# A nanobody interface on a Treponema BrnT toxin

A phenylalanine on a helix near the target's C terminus is the landmark of this site. Beside it runs a strand carrying both greasy and acidic side chains. The target is a BrnT family toxin from Treponema, possibly one domain of it, and the binder is a 112-residue nanobody. All structures and binding outcomes here are computed, and none comes from an experiment.

Target: MTVFSSDDTCEWDSEKNLINIKKHHLSFETASKVFLDPLFLEIPDEEHSETEQRYQGFGNINGIAVVTVFYTERCSDGKERHRLISARGLDPQEKKAYDEFIKSYTGTN

Starting nanobody: EVQLVESGGGLVQAGGSLRLSCVASGIISDLHTMAWYRQPPGNERDWVATIKGPGTMYADSVKGRFTVSRDNAKNTLYLQMNSLEPEDTATYYCWDSQNKIWGQGTLVTVSS

Numbering is sequential along each chain, without an antibody scheme. The landmark is target F101. Each step makes substitutions in the incumbent, the best nanobody so far, and is compared with it.

## CDR2 and the helix

Step 1 combines G53F and Y58P in CDR2, where G53 grazes target Y105 and Y58 grazes target E100. Predicted affinity decreases sharply. The variant has no reliable placement on the target. A ring replacing glycine and a proline restricting the backbone could each distort the loop.

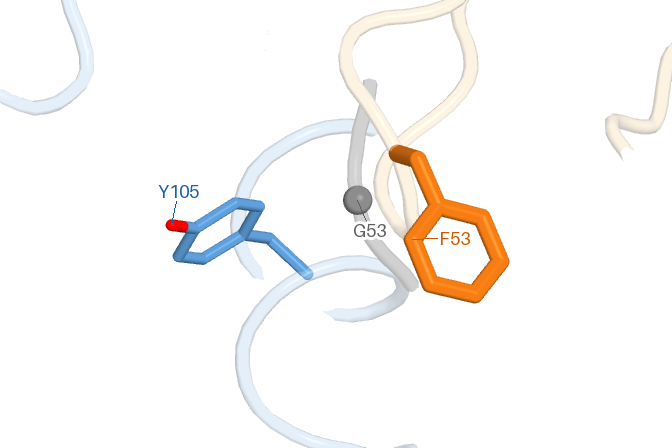
G53F beside target Y105, with the old side chain gray, the new one orange and target residues blue, as in all close-ups. Only one of the repeated predictions is pictured each time, with dashes for its possible hydrogen bonds; a bond that most other predictions lack is treated as absent in the text.

Step 2 introduces M57P in CDR2 and S97P in CDR3. M57 lies against target L41, A97 and F101, while S97 only brushes target E42. The pair scores far below the incumbent. No dependable complex emerges, perhaps because proline lacks methionine's reach or either proline strains its loop.

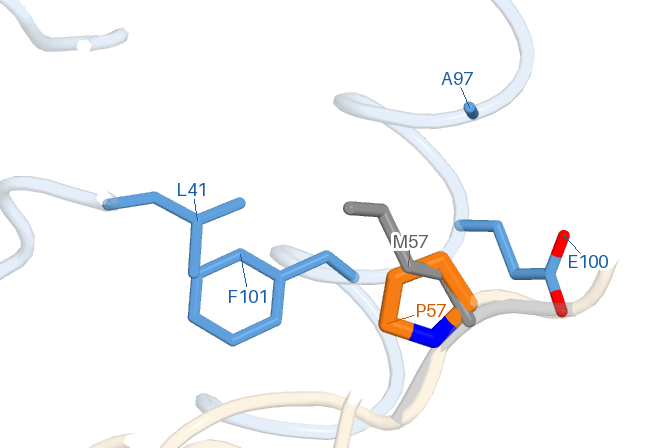
M57P overlaid on the earlier pose, with target L41, A97, E100 and F101.

G55M and T56N follow in step 3. Binder G55 skims target F101, S104 and Y105, and T56 has a backbone hydrogen bond with target S104. There is a large decrease in predicted affinity. The binding mode becomes uncertain; a turn so close to the helix may have no room for methionine.

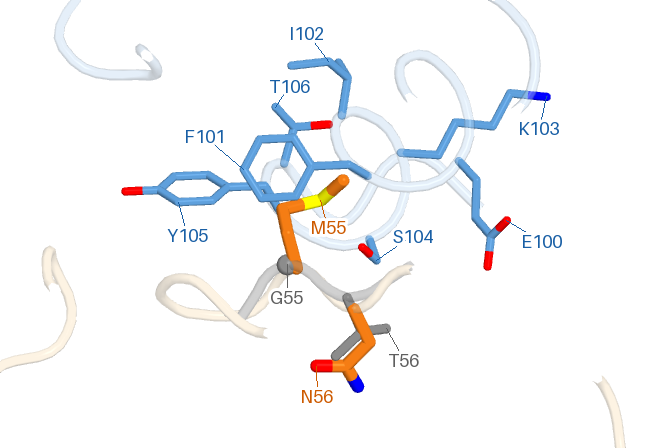
G55M and T56N overlaid on the earlier pose, along target E100 to T106.

## The strands and adjoining loop

Step 4 makes W95L and K100P in CDR3. W95 covers target E42, I43, P44 and Y55, while K100 forms a salt bridge with target E42 and rests against target Y55 and E73. This variant scores well below the incumbent. It cannot be placed reliably, plausibly because leucine covers less surface and proline cannot supply lysine's polar contact.

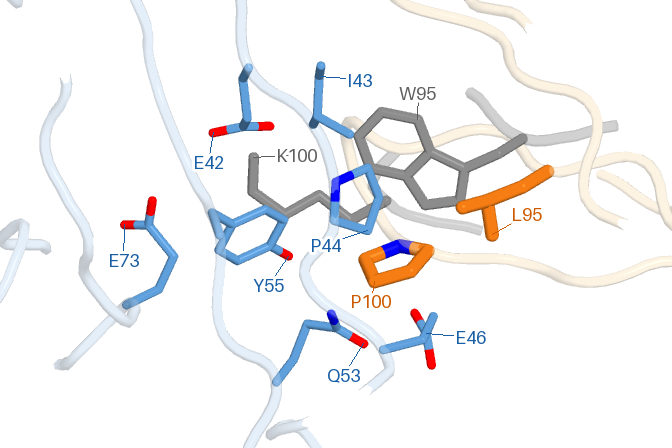
W95L and K100P near target E42, I43, P44, Y55 and E73.

Step 5 tests K52M alone. This CDR2 lysine hydrogen-bonds to the backbone of target P38 and F40 and lies along target L41 and F101. Predicted affinity decreases steeply. Methionine touches target L39 and F101, but both hydrogen bonds and the L41 contact are gone. The loop's backbone carbonyls probably need a donor, which methionine's side chain lacks.

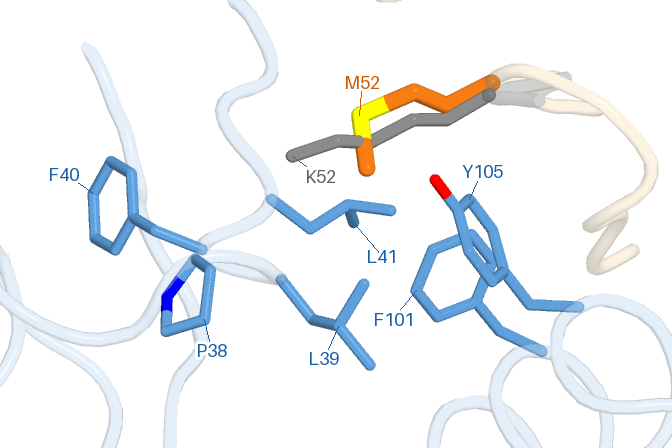
K52M among target P38, L39, F40, L41 and F101.

## Around target E100 and Y105

In step 6, Y58H replaces the tyrosine that grazes target E100. Predicted affinity increases, and the variant becomes the incumbent. H58 makes side-chain and backbone hydrogen bonds with target E100. Binder T56 gains a backbone-to-backbone bond with target F101, and M57 now contacts target E100. The smaller polar ring seems to let CDR2 settle against the helix.

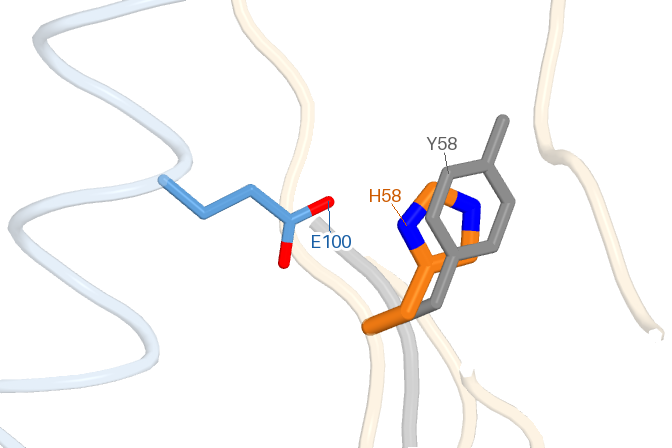
Y58H beside target E100.

Step 7 pairs P54W with H58R. P54 rests on target Y105, and H58 holds target E100. The result scores below the incumbent. Tryptophan makes only glancing contact with target S104 and Y105. R58 keeps the backbone bond and forms a salt bridge with target E100, but binder K63 loses its own, so arginine may merely displace another partner.

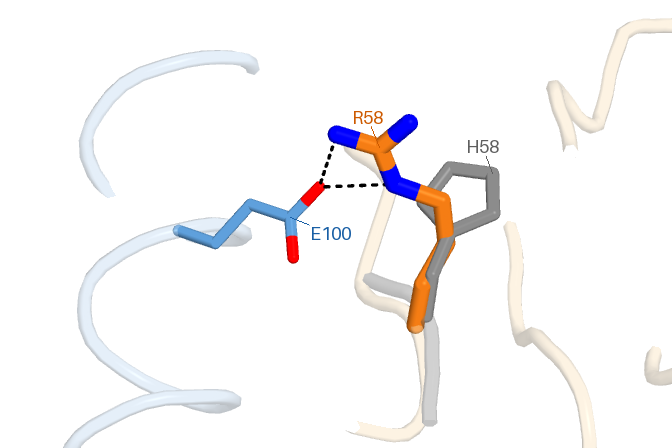
H58R beside target E100.

Step 8 tries G55D and T56G, changing the glycine that skims the helix and the threonine bonded to target F101 and S104. Predicted affinity decreases markedly. No trustworthy pose results. Aspartate may crowd the turn, or glycine at 56 may loosen the backbone that makes those bonds.

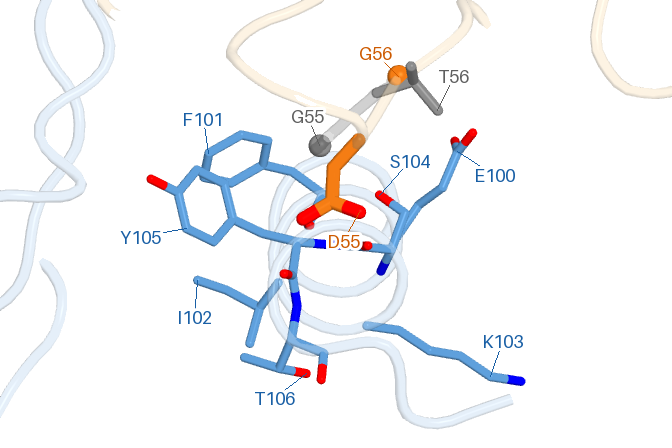
G55D and T56G overlaid on the earlier pose, along target E100 to T106.

T33R and H58N make up step 9. T33, in CDR1, lightly touches target L41, E42 and I43, while H58 bonds to target E100. The combination scores far below the incumbent. Its placement is unresolved. Arginine could be too long beside the strand, or asparagine a poor stand-in for histidine.

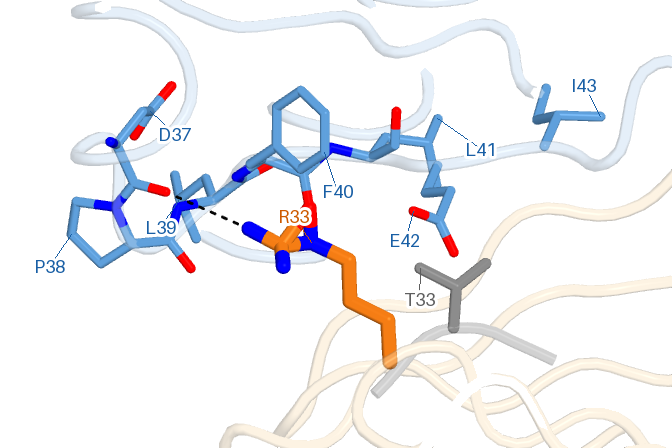
T33R beside target residues D37 to I43.

Step 10 uses P54S and S97N, replacing the proline on target Y105 and the serine that brushes target E42. Predicted affinity decreases. S54 hydrogen-bonds to the backbone of target Y105, and N97 touches and bonds to target E42. However, M57 loses target E100, and W95 loses target E42 and I43. The new bonds apparently do not repay the lost packing.

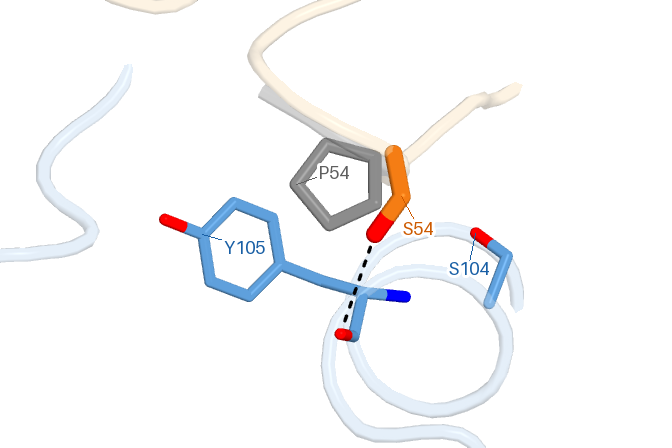
P54S beside target S104 and Y105.

Step 11 brings together K52R and G55D, at the lysine bonded to target P38 and F40 and the glycine beside the helix. The variant scores far below the incumbent. Without a credible complex, there are no contacts to show which of the larger side chains is responsible.

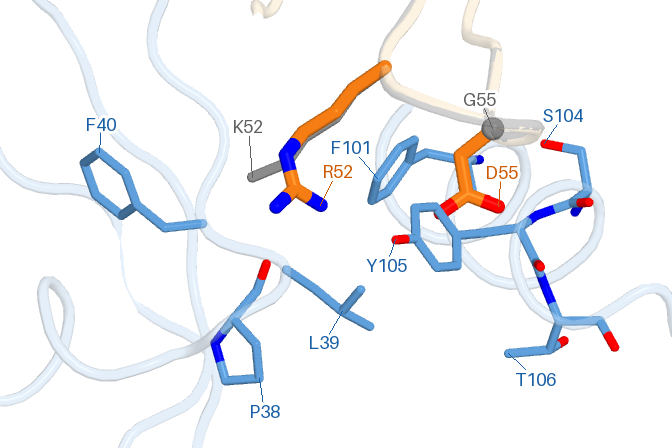
K52R and G55D overlaid on the earlier pose, near target P38, F40, F101 and Y105.

Step 12 makes M57I and restores tyrosine with H58Y. M57 spans target L41, A97, E100 and F101, and H58 bonds to target E100. Predicted affinity decreases. Isoleucine retains only target A97 and F101, and tyrosine makes no lasting contact. Binder K52 gains target L39, but T56 and framework Y37 lose backbone bonds to target F101 and P44, respectively. Undoing step 6 could account for this, so isoleucine's share is unclear.

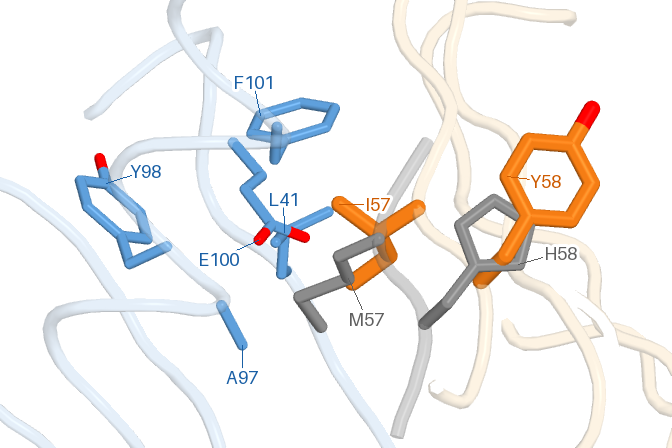
M57I and H58Y near target L41, A97, E100 and F101.

In step 13, K52Y and P54F put aromatic rings in place of the lysine at the target loop and the proline on target Y105. A large decrease in predicted affinity follows. The complex is poorly defined, and the added bulk may keep CDR2 from seating.

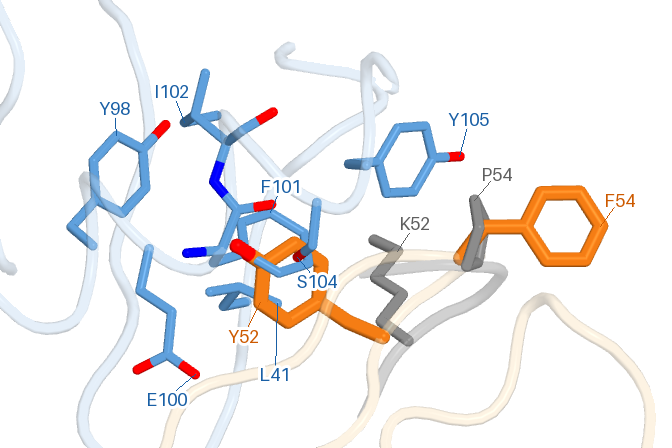
K52Y and P54F overlaid on the earlier pose, near target L41, F101 and Y105.

## Along target L41 to P44

Step 14 combines P54Y with W95V. The proline contacts target Y105, and the tryptophan covers target E42 to P44 and Y55. This pair scores well below the incumbent. No convincing pose is found. Valine probably leaves much of the strand patch bare, though the tyrosine may also contribute.

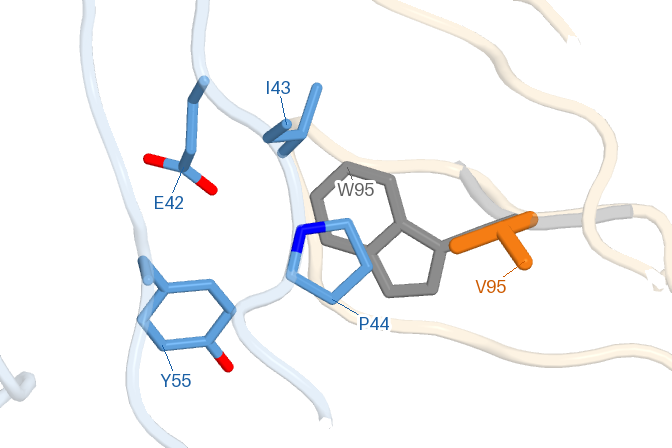
W95V overlaid on the earlier pose, with target E42, I43, P44 and Y55.

Step 15 applies T33I and G55E, where T33 grazes target L41 to I43 and G55 grazes the helix. Predicted affinity decreases greatly. The binding mode is again uncertain. Every replacement of binder G55 has ended this way, suggesting a need for glycine, although none is tested alone.

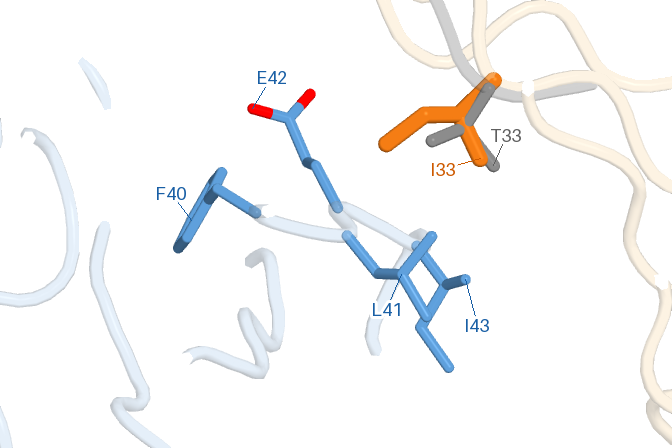
T33I overlaid on the earlier pose, along target F40 to I43.

Step 16 makes T33N and K100Q. T33 has only light contact with the strand, while K100 bridges to target E42 and lies against target Y55 and E73. The variant scores above the incumbent and replaces it. N33 rests on target L41 and hydrogen-bonds to the backbone of target E42. Q100 bonds to target E42 and E73 and stays against target Y55. The amides seem to outweigh the loss of the salt bridge and of binder Y37's bond to target P44, though neither is isolated.

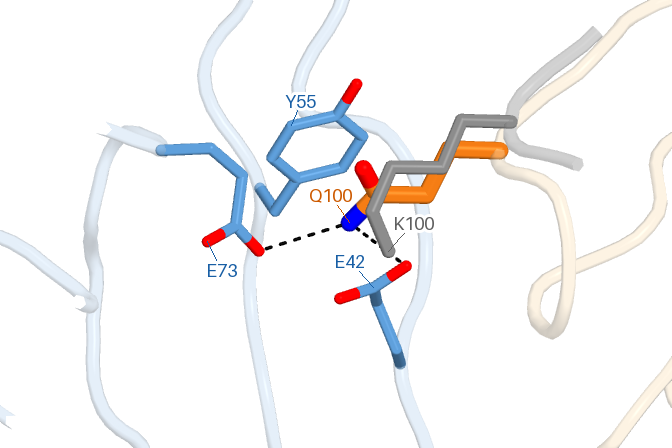
K100Q among target E42, Y55 and E73.

Step 17 introduces L31D in CDR1 and T50V in CDR2. L31 has no persistent target contact, and T50 just reaches target L41. Predicted affinity increases, so both substitutions are carried forward. D31 also stays clear of the target, while V50 sits against target L41. Binder Y37 regains its bond to the target P44 backbone, and binder R45 contacts target E46. Exchanging a hydroxyl for a methyl beside leucine is a plausible cause, but D31 could help indirectly.

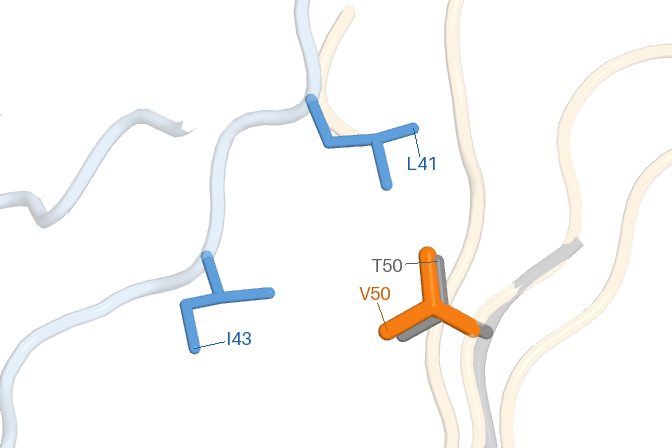
T50V beside target L41 and I43.

Step 18 tries K52R with M57L. K52 bonds to target P38 and F40 and touches target L41 and F101, while M57 spans target L41, A97, E100 and F101. The variant scores far below the incumbent. Arginine keeps lysine's contacts and adds target L39, but leucine loses target L41 and F101. Binder W47 loses target A97, V50 loses target L41, and T56 loses its bond to target F101. Either branched leucine or bulkier arginine may unsettle this cluster.

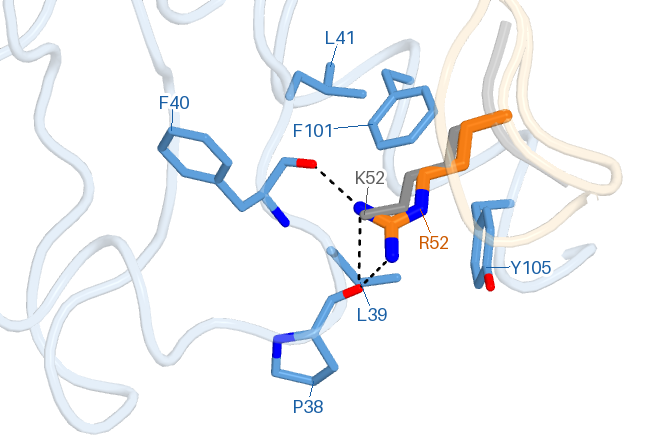
K52R among target P38, L39, F40, L41 and F101.

## What the target wants

The best design comes from step 17 and carries L31D, T33N, T50V, Y58H and K100Q. It scores far above the starting nanobody, and its predicted interface is confident.

Final nanobody: EVQLVESGGGLVQAGGSLRLSCVASGIISDDHNMAWYRQPPGNERDWVAVIKGPGTMHADSVKGRFTVSRDNAKNTLYLQMNSLEPEDTATYYCWDSQNQIWGQGTLVTVSS

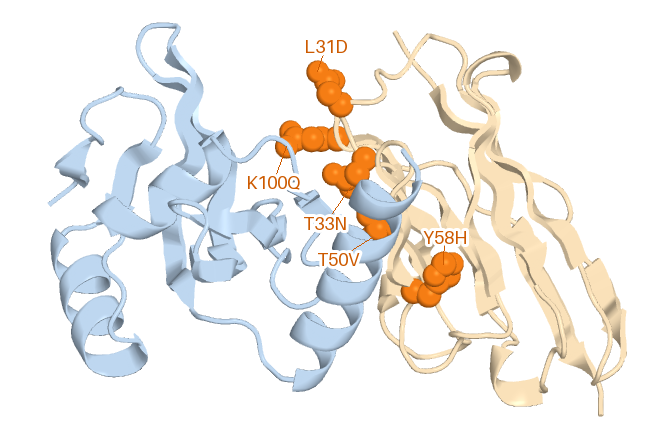
The final complex, with the target pale blue, the binder pale orange and side chains that differ from the start as orange spheres.

At the centre, the predictions favor nonpolar cover for target L41 and F101, with binder M57 reaching both and V50 beside L41. Binder K52 supplies a donor for the backbone of target P38 and F40. Along the helix, they favor keeping binder G53, P54, G55 and T56, with H58 bonded to target E100. Framework D60 and K63 add salt bridges to target K96 and E100, respectively.

On the strands, they favor the broad ring of binder W95, with framework Y37 and W102 also against target P44. Neutral amides at binder 33 and 100 suit the backbone of target E42 and the acidic side chains of target E42 and E73.

The predictions argue against new prolines in the binding loops, bulk in the CDR2 turn, a smaller residue at 95, and polar contacts gained at the expense of packing. Only the preferences for K52 over methionine and H58 over tyrosine rest on single substitutions; the others are inferred from pairs or from modelled contacts.